Client: The target is a TraR/DksA C4-type zinc finger protein from Gammaproteobacteria.

Target sequence: MPFQEYKRRLIQRKMELERQQVSLQQDLSKEHSHDFAEQAQERENDDVLTSLKHHAEAELAEINQALLRMEQGVYAQCTRCGAKINPARLEALPATAFCVNCSH

Starting nanobody, numbered sequentially along the chain: QLQLVESGGGLVQAGGSMRLSCAASGSISGFSMGWHRQAPGKQRELVAMIVLDLAGYDDSVKGRFTISRDNTKNTVYLQMNSLKVEDTAVYYCARSEVFSPGYDYWGQGTQVTVSS

Backbone model:
Amino acid sequence: MPFQEYKRRLIQRKMELERQQVSLQQDLSKEHSHDFAEQAQERENDDVLTSLKHHAEAELAEINQALLRMEQGVYAQCTRCGAKINPARLEALPATAFCVNCSH
Amino acid sequence: QLQLVESGGGLVQAGGSMRLSCAASGSISGFSMGWHRQAPGKQRELVAMIVLDLAGYDDSVKGRFTISRDNTKNTVYLQMNSLKVEDTAVYYCARSEVFSPGYDYWGQGTQVTVSS
């Protein structure tokens, strides 16, 4: 599989996550009700939104680093041990920085 | 300090085409660029982005919109074809570093109105 297709998948996923981040940030910025029962529900919702935002930020960071490695010509090189990352692994996990032996 | 200025908006009939431009006051080479839109009463949404000369699109515009850039002119374009009334919005250009989340500079927007 050419790296161009992996790059296209990473960029499409990056766009999806950035759309999600904008929506989550707007939802987190909403004013909360003065009603105590509604405030409790709003706090639980904010905790879920914050967790989703953190997971999206982590995946974006992974994607951005994979795009950097593509630009540097080392996309298929494990960042821990230097070994070639198996092409089947890159097909399944285009953003991975690790070969199977280093991925844990 | 970086300024982004959108232009090319206006009134267009459904089915028509329009090209938006975003002129940057400084270099956009090595950055991610995106077009966002905000319709009245709706959240601002990213509709197209360009990273490392490859584009991503929201499903609602895929096949109809094309983002491109000319780094020598520090300009980003959005070619919009087969326009629908639902595409009516203020369109904003934004810049992001490739390796960071989010957008750090925004334009003031240009209005696109699609009439039936």
């Amino acid at each position: 599989m050419p790296f161009q297709e992996y790059k296209r998948r990473l960029i499409q996923r990056k766009m999806e996550l950035e759309r999600q981040q904008v929506s989550l940030q707007q939802d987190l910025s909403k004013e909360h009700s003065h009603d105590f029962a509604e405030q409790a529900q709003e706090r639980e919702n904010d905790d879920v939104l914050t967790s989703l935002k953190h997971h999206a930020e982590a995946e974006l960071a992974e994607i951005n680093q994979a795009l950097l490695r593509m630009e540097q010509g080392v996309y298929a090189q494990c960042t821990r041990c230097g070994a070639k990352i198996n092409p089947a692994r890159l097909e399944a996990l285009p953003a991975t920085a690790f070969c199977v032996n280093c991925s844990h | 300090q970086l300024q982004l200025v959108e232009s090319g908006g206006g009134l267009v009939q459904a089915g028509g085409s329009m090209r938006l431009s975003c002129a940057a006051s400084g270099s956009i080479s090595g950055f991610s660029m995106g077009w966002h839109r905000q319709a009245p009463g709706k959240q601002r949404e990213l509709v197209a982005m360009i990273v490392l000369d490859l584009a991503g699109y929201d499903d609602s515009v895929k096949g109809r919109f094309t983002i491109s850039r000319d780094n020598t002119k520090n300009t980003v374009y959005l070619q919009m074809n087969s326009l629908k009334v639902e595409d009516t919005a203020v369109y904003y250009c934004a810049r992001s570093e490739v390796f960071s989340p989010g957008y750090d500079y925004w334009g003031q927007g240009t209005q696109v109105t699609v009439s039936s």

Consultant: All structures and binding effects here are computed from modelled complexes, not measured.

Client: What does Leu52 to Phe do in the binder's CDR2? The leucine only grazes target Lys7 and Glu71.

Consultant: It is predicted to improve binding, and this variant becomes the template. Phe52 rests against Lys7, probably because the ring reaches farther than leucine.

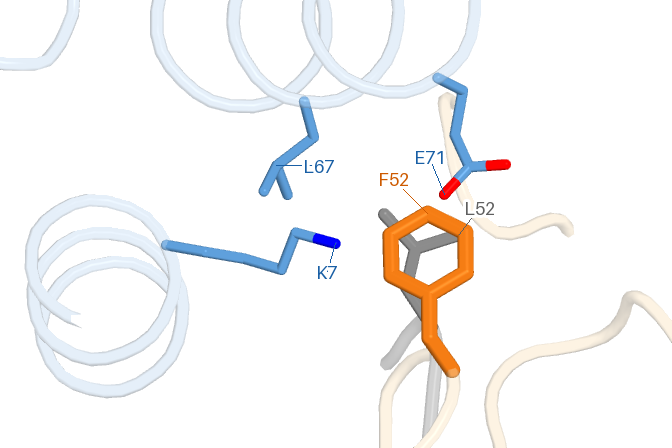
Leu52 to Phe near target Lys7, Leu67 and Glu71, with the old side chain gray, the new one orange and target residues blue. In every panel, a dashed line is a polar contact in that particular model; the text follows the consensus of the predictions, so the two can differ.

Client: And Ala55 to Pro, in the same loop? The alanine brushes target Ile11.

Consultant: Predicted binding is stronger, so the swap stays. Proline also just brushes Ile11, but binder Val51 gains contact with target Lys14. A stiffer loop may position its neighbours better.

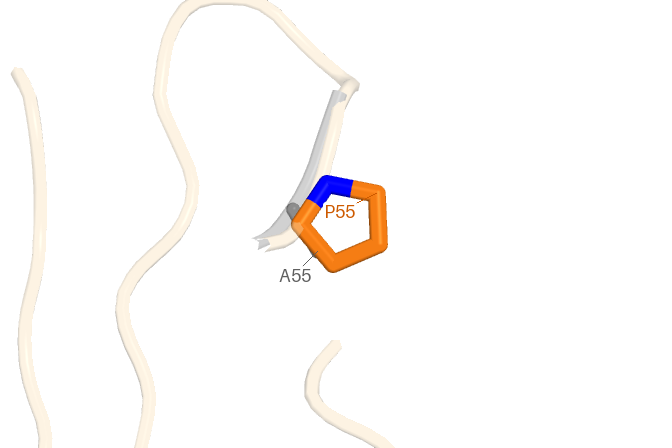
Ala55 to Pro, with no target residue close enough to draw.

Client: Binder Leu54 lies against target Lys7, Arg8 and Ile11. What about Leu54 to Glu?

Consultant: Predicted binding is about the same, and the template stands. Glutamate keeps those contacts, adding a salt bridge to Arg8 and a hydrogen bond to target Gln4. The cost of shedding water, and losses such as binder Phe52 leaving Lys7, may offset the gains.

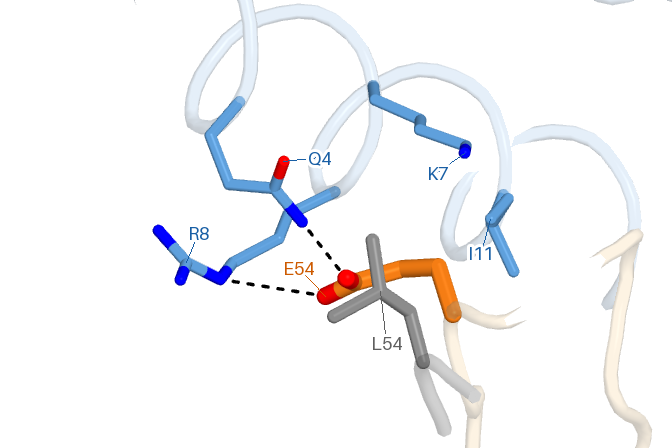
Leu54 to Glu beside target Gln4, Lys7, Arg8 and Ile11.

Client: How does Met49 to Ala fare? This CDR2 methionine sits on target Lys14 and Met15.

Consultant: The variant is less likely to bind, by the model, so Met49 stays. Alanine touches Met15 but loses Lys14, suggesting that this template benefits from the longer side chain.

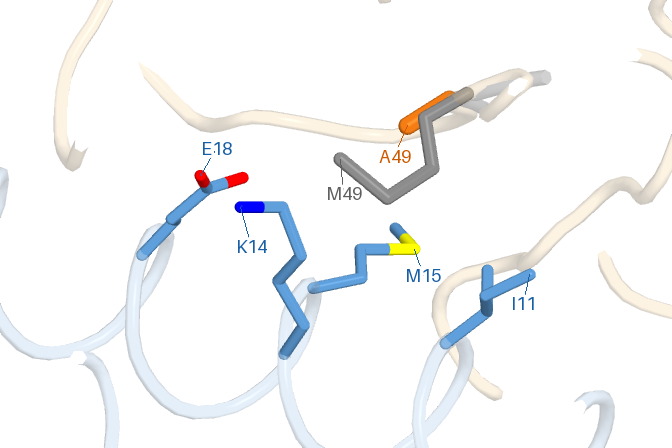
Met49 to Ala facing target Ile11, Lys14, Met15 and Glu18.

Client: What about Tyr57 to Trp in CDR2, where a backbone hydrogen bond reaches target Gln12?

Consultant: The prediction hardly moves, and the template keeps tyrosine. Tryptophan makes the same backbone bond, which plausibly depends little on the ring attached.

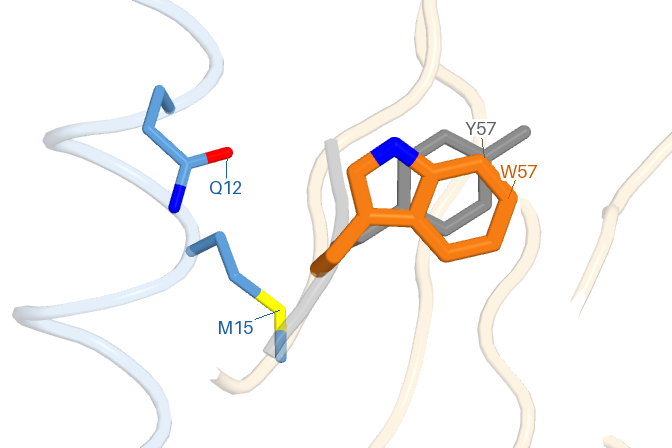
Tyr57 to Trp near target Gln12 and Met15.

Client: And Leu54 to Ile, at the binder's contact with target Lys7, Arg8 and Ile11?

Consultant: Predicted binding is essentially unchanged, so leucine remains. Isoleucine covers the same residues. Since glutamate does too, this position seems tolerant of both shape and charge.

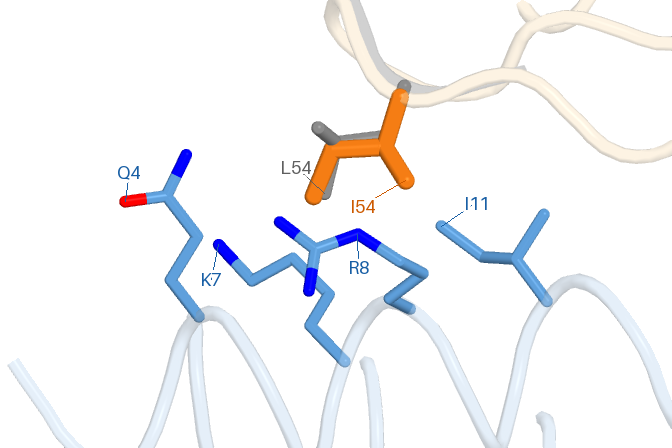
Leu54 to Ile alongside target Gln4, Lys7, Arg8 and Ile11.

Client: In the template, Phe52 meets target Lys7 and Glu71. What does Phe52 to Tyr do?

Consultant: The model finds it about as likely to bind, and Phe52 stays. Tyrosine holds the Lys7 contact, though not the one with Glu71. In this pose, either ring appears to serve.

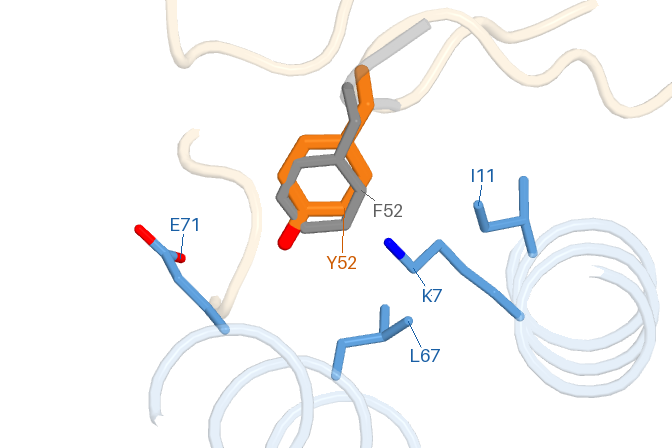
Phe52 to Tyr among target Lys7, Ile11, Leu67 and Glu71.

Client: Gly56 in CDR2 lightly touches target Ile11, Gln12 and Met15. What happens with Gly56 to Ile?

Consultant: It is predicted to impair binding severely and is dropped. The model cannot place this variant reliably. A branched side chain may not fit so near the target helix, or the loop may need glycine's backbone freedom.

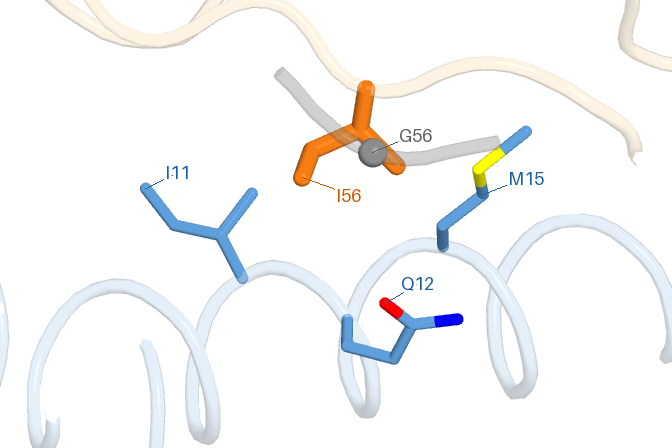
Gly56 to Ile next to target Ile11, Gln12 and Met15.

Client: What about Val51 to Thr together with Phe99 to Tyr? Val51 in CDR2 contacts target Ile11 and Lys14. Phe99 in CDR3 lies on target Leu67, Leu68 and Glu71, with a backbone hydrogen bond to Asn64.

Consultant: Together they are predicted to improve binding, and both enter the template. Thr51 hydrogen-bonds to Lys14, while Tyr99 keeps only Leu68. Binder Phe52 trades target Lys7 for Leu67, and framework Leu46 gains target Glu18. A polar partner for the lysine and rearranged ring packing may both help, but neither swap can be credited alone.

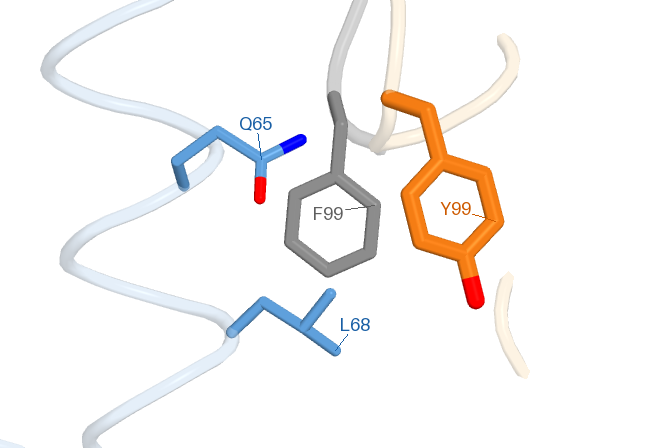
Phe99 to Tyr near target Gln65 and Leu68, with the old binder laid onto the new pose.

Client: Asp58 in CDR2 forms a salt bridge with target Arg19. How about Asp58 to Lys?

Consultant: Predicted binding is far weaker, so aspartate stays. No dependable arrangement of the complex emerges. The likely cause is that a positive charge beside Arg19 turns attraction into repulsion.

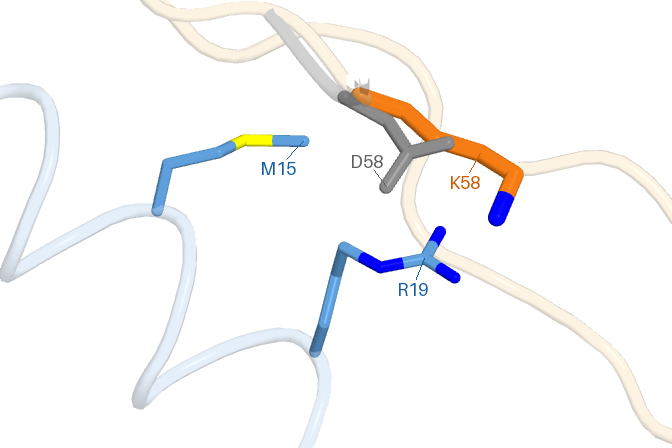
Asp58 to Lys near target Met15 and Arg19, with the variant laid onto the template's pose.

Client: And Val98 to Leu in CDR3? The valine touches target Asn64 and shares a backbone hydrogen bond with it.

Consultant: This variant is more likely to bind, by the model, and becomes the template. Leucine makes the same contacts, so they don't explain the gain.

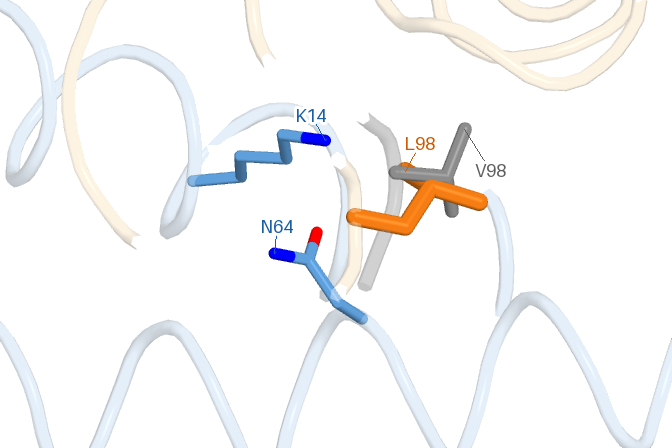
Val98 to Leu with target Lys14 and Asn64.

Client: Binder Phe52 now rests on target Leu67, Leu68 and Glu71. What does Phe52 to Ile do?

Consultant: It greatly weakens predicted binding, and the template is retained. Isoleucine merely skims target Lys7, and binder Thr51 loses its hydrogen bond to target Lys14. Being hydrophobic seems insufficient here without a ring's reach and flat face.

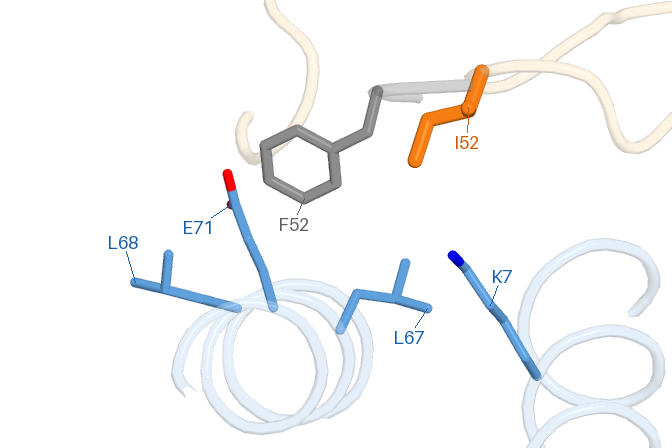
Phe52 to Ile near target Lys7, Leu67, Leu68 and Glu71.

Client: What of Thr51 to Asp combined with Pro101 to Leu? Thr51 hydrogen-bonds to target Lys14, and Pro101 in CDR3 contacts target Glu57.

Consultant: The pair is predicted to impair binding sharply, and neither is kept. Asp51 forms a salt bridge with Lys14 and touches target Ile11, while Leu101 adds target Leu60. However, binder Phe52 comes off target Leu67 and Leu68. That lost packing may outweigh the new contacts, though either swap could be responsible.

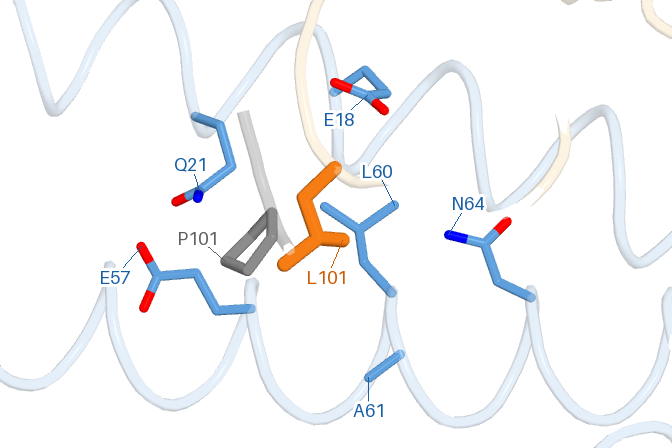
Pro101 to Leu among target residues including Glu57, Leu60 and Ala61.

Client: How does Met49 to Ala behave in the current template, where the methionine touches target Ile11, Lys14 and Met15?

Consultant: Predicted binding holds roughly level, and Met49 remains. Alanine only grazes target Met15 and Glu18, but binder Ser100 gains a hydrogen bond to target Glu57, and binder Pro101 reaches target Gln21 and Ala61. These CDR3 contacts may compensate, which would explain why the same swap costs more in the earlier template.

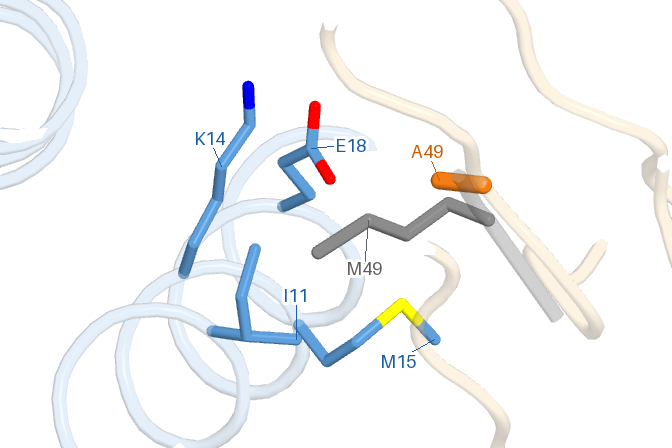
Met49 to Ala in the current template, facing target Ile11, Lys14, Met15 and Glu18.

Client: And Phe52 to Tyr, with the ring now on target Leu67, Leu68 and Glu71?

Consultant: Here predicted binding is weaker, so phenylalanine stays. Tyrosine keeps Leu67 and Glu71 but loses Leu68, and binder Leu98 no longer nestles against target Asn64. The hydroxyl may be harder to accommodate by these leucines than in the earlier pose by target Lys7.

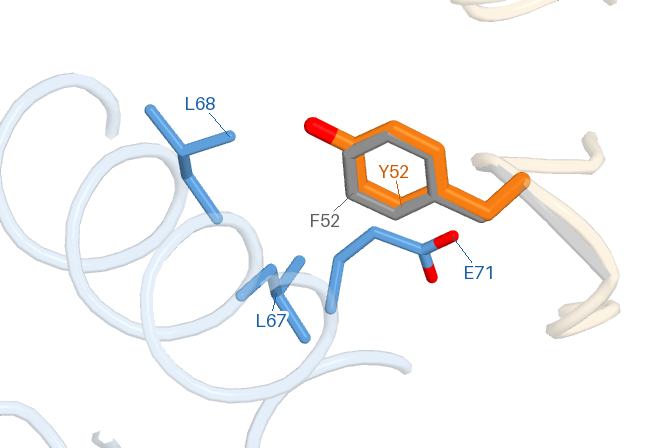
Phe52 to Tyr against target Leu67, Leu68 and Glu71.

Client: What about Phe52 to Pro, at that same patch?

Consultant: By the model, it is much less likely to bind, and it is set aside. Proline makes no consistent target contact, the binder shifts, and framework Gln43 loses hydrogen bonds to target Ser23 and Asp27. Removing the aromatic ring while constraining the backbone probably disturbs the wider interface.

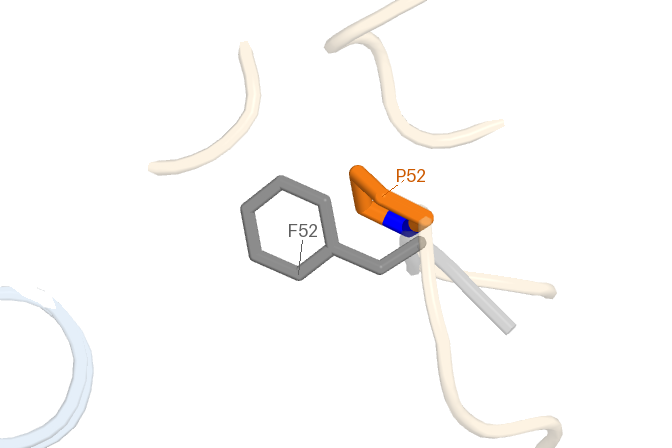
Phe52 to Pro, with the old binder laid onto the new pose and no target residue close enough to draw.

Client: Which variant is best overall?

Consultant: The template carrying Val51 to Thr, Leu52 to Phe, Ala55 to Pro, Val98 to Leu and Phe99 to Tyr. Its predicted binding is far stronger than the starting nanobody's, and the model is confident of its interface.

Its sequence is: QLQLVESGGGLVQAGGSMRLSCAASGSISGFSMGWHRQAPGKQRELVAMITFDLPGYDDSVKGRFTISRDNTKNTVYLQMNSLKVEDTAVYYCARSELYSPGYDYWGQGTQVTVSS

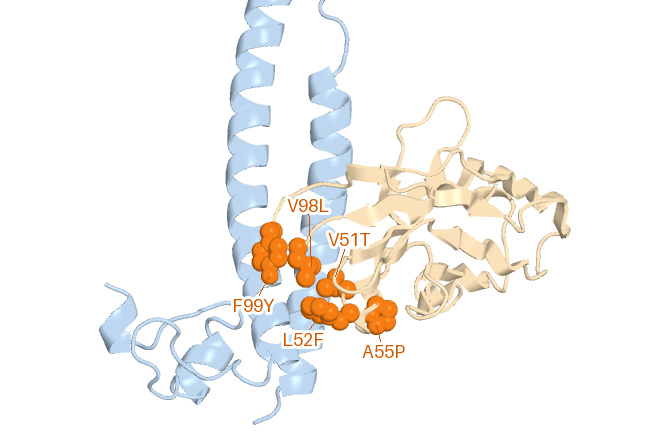
The final complex, with the target pale blue, the binder pale orange and side chains that differ from the start as orange spheres.

Client: So what does this target want from a binder?

Consultant: The predictions favor hydrophobic contact along its helices, with polar partners for the charged residues. Binder Phe52 covers target Leu67 and Leu68, with Tyr99 also on Leu68, while binder Leu46 and Met49 cover target Met15. The binder's acidic Glu45 and Asp58 pair with target Arg19. Binder Ser32 and Thr51 hydrogen-bond to target Lys14, binder Tyr103 to target Glu18, and binder Gln43 to target Ser23 and Asp27, although several of these roles rest on modelled contacts alone.

On the binder, the predictions also favor proline at 55 and leucine at 98. Positions 54 and 57 tolerate the swaps tried, and the need for Met49 depends on the template. They disfavor bulk at Gly56, a positive charge at 58, Asp51 combined with Leu101, and replacing Phe52, especially with a nonaromatic side chain.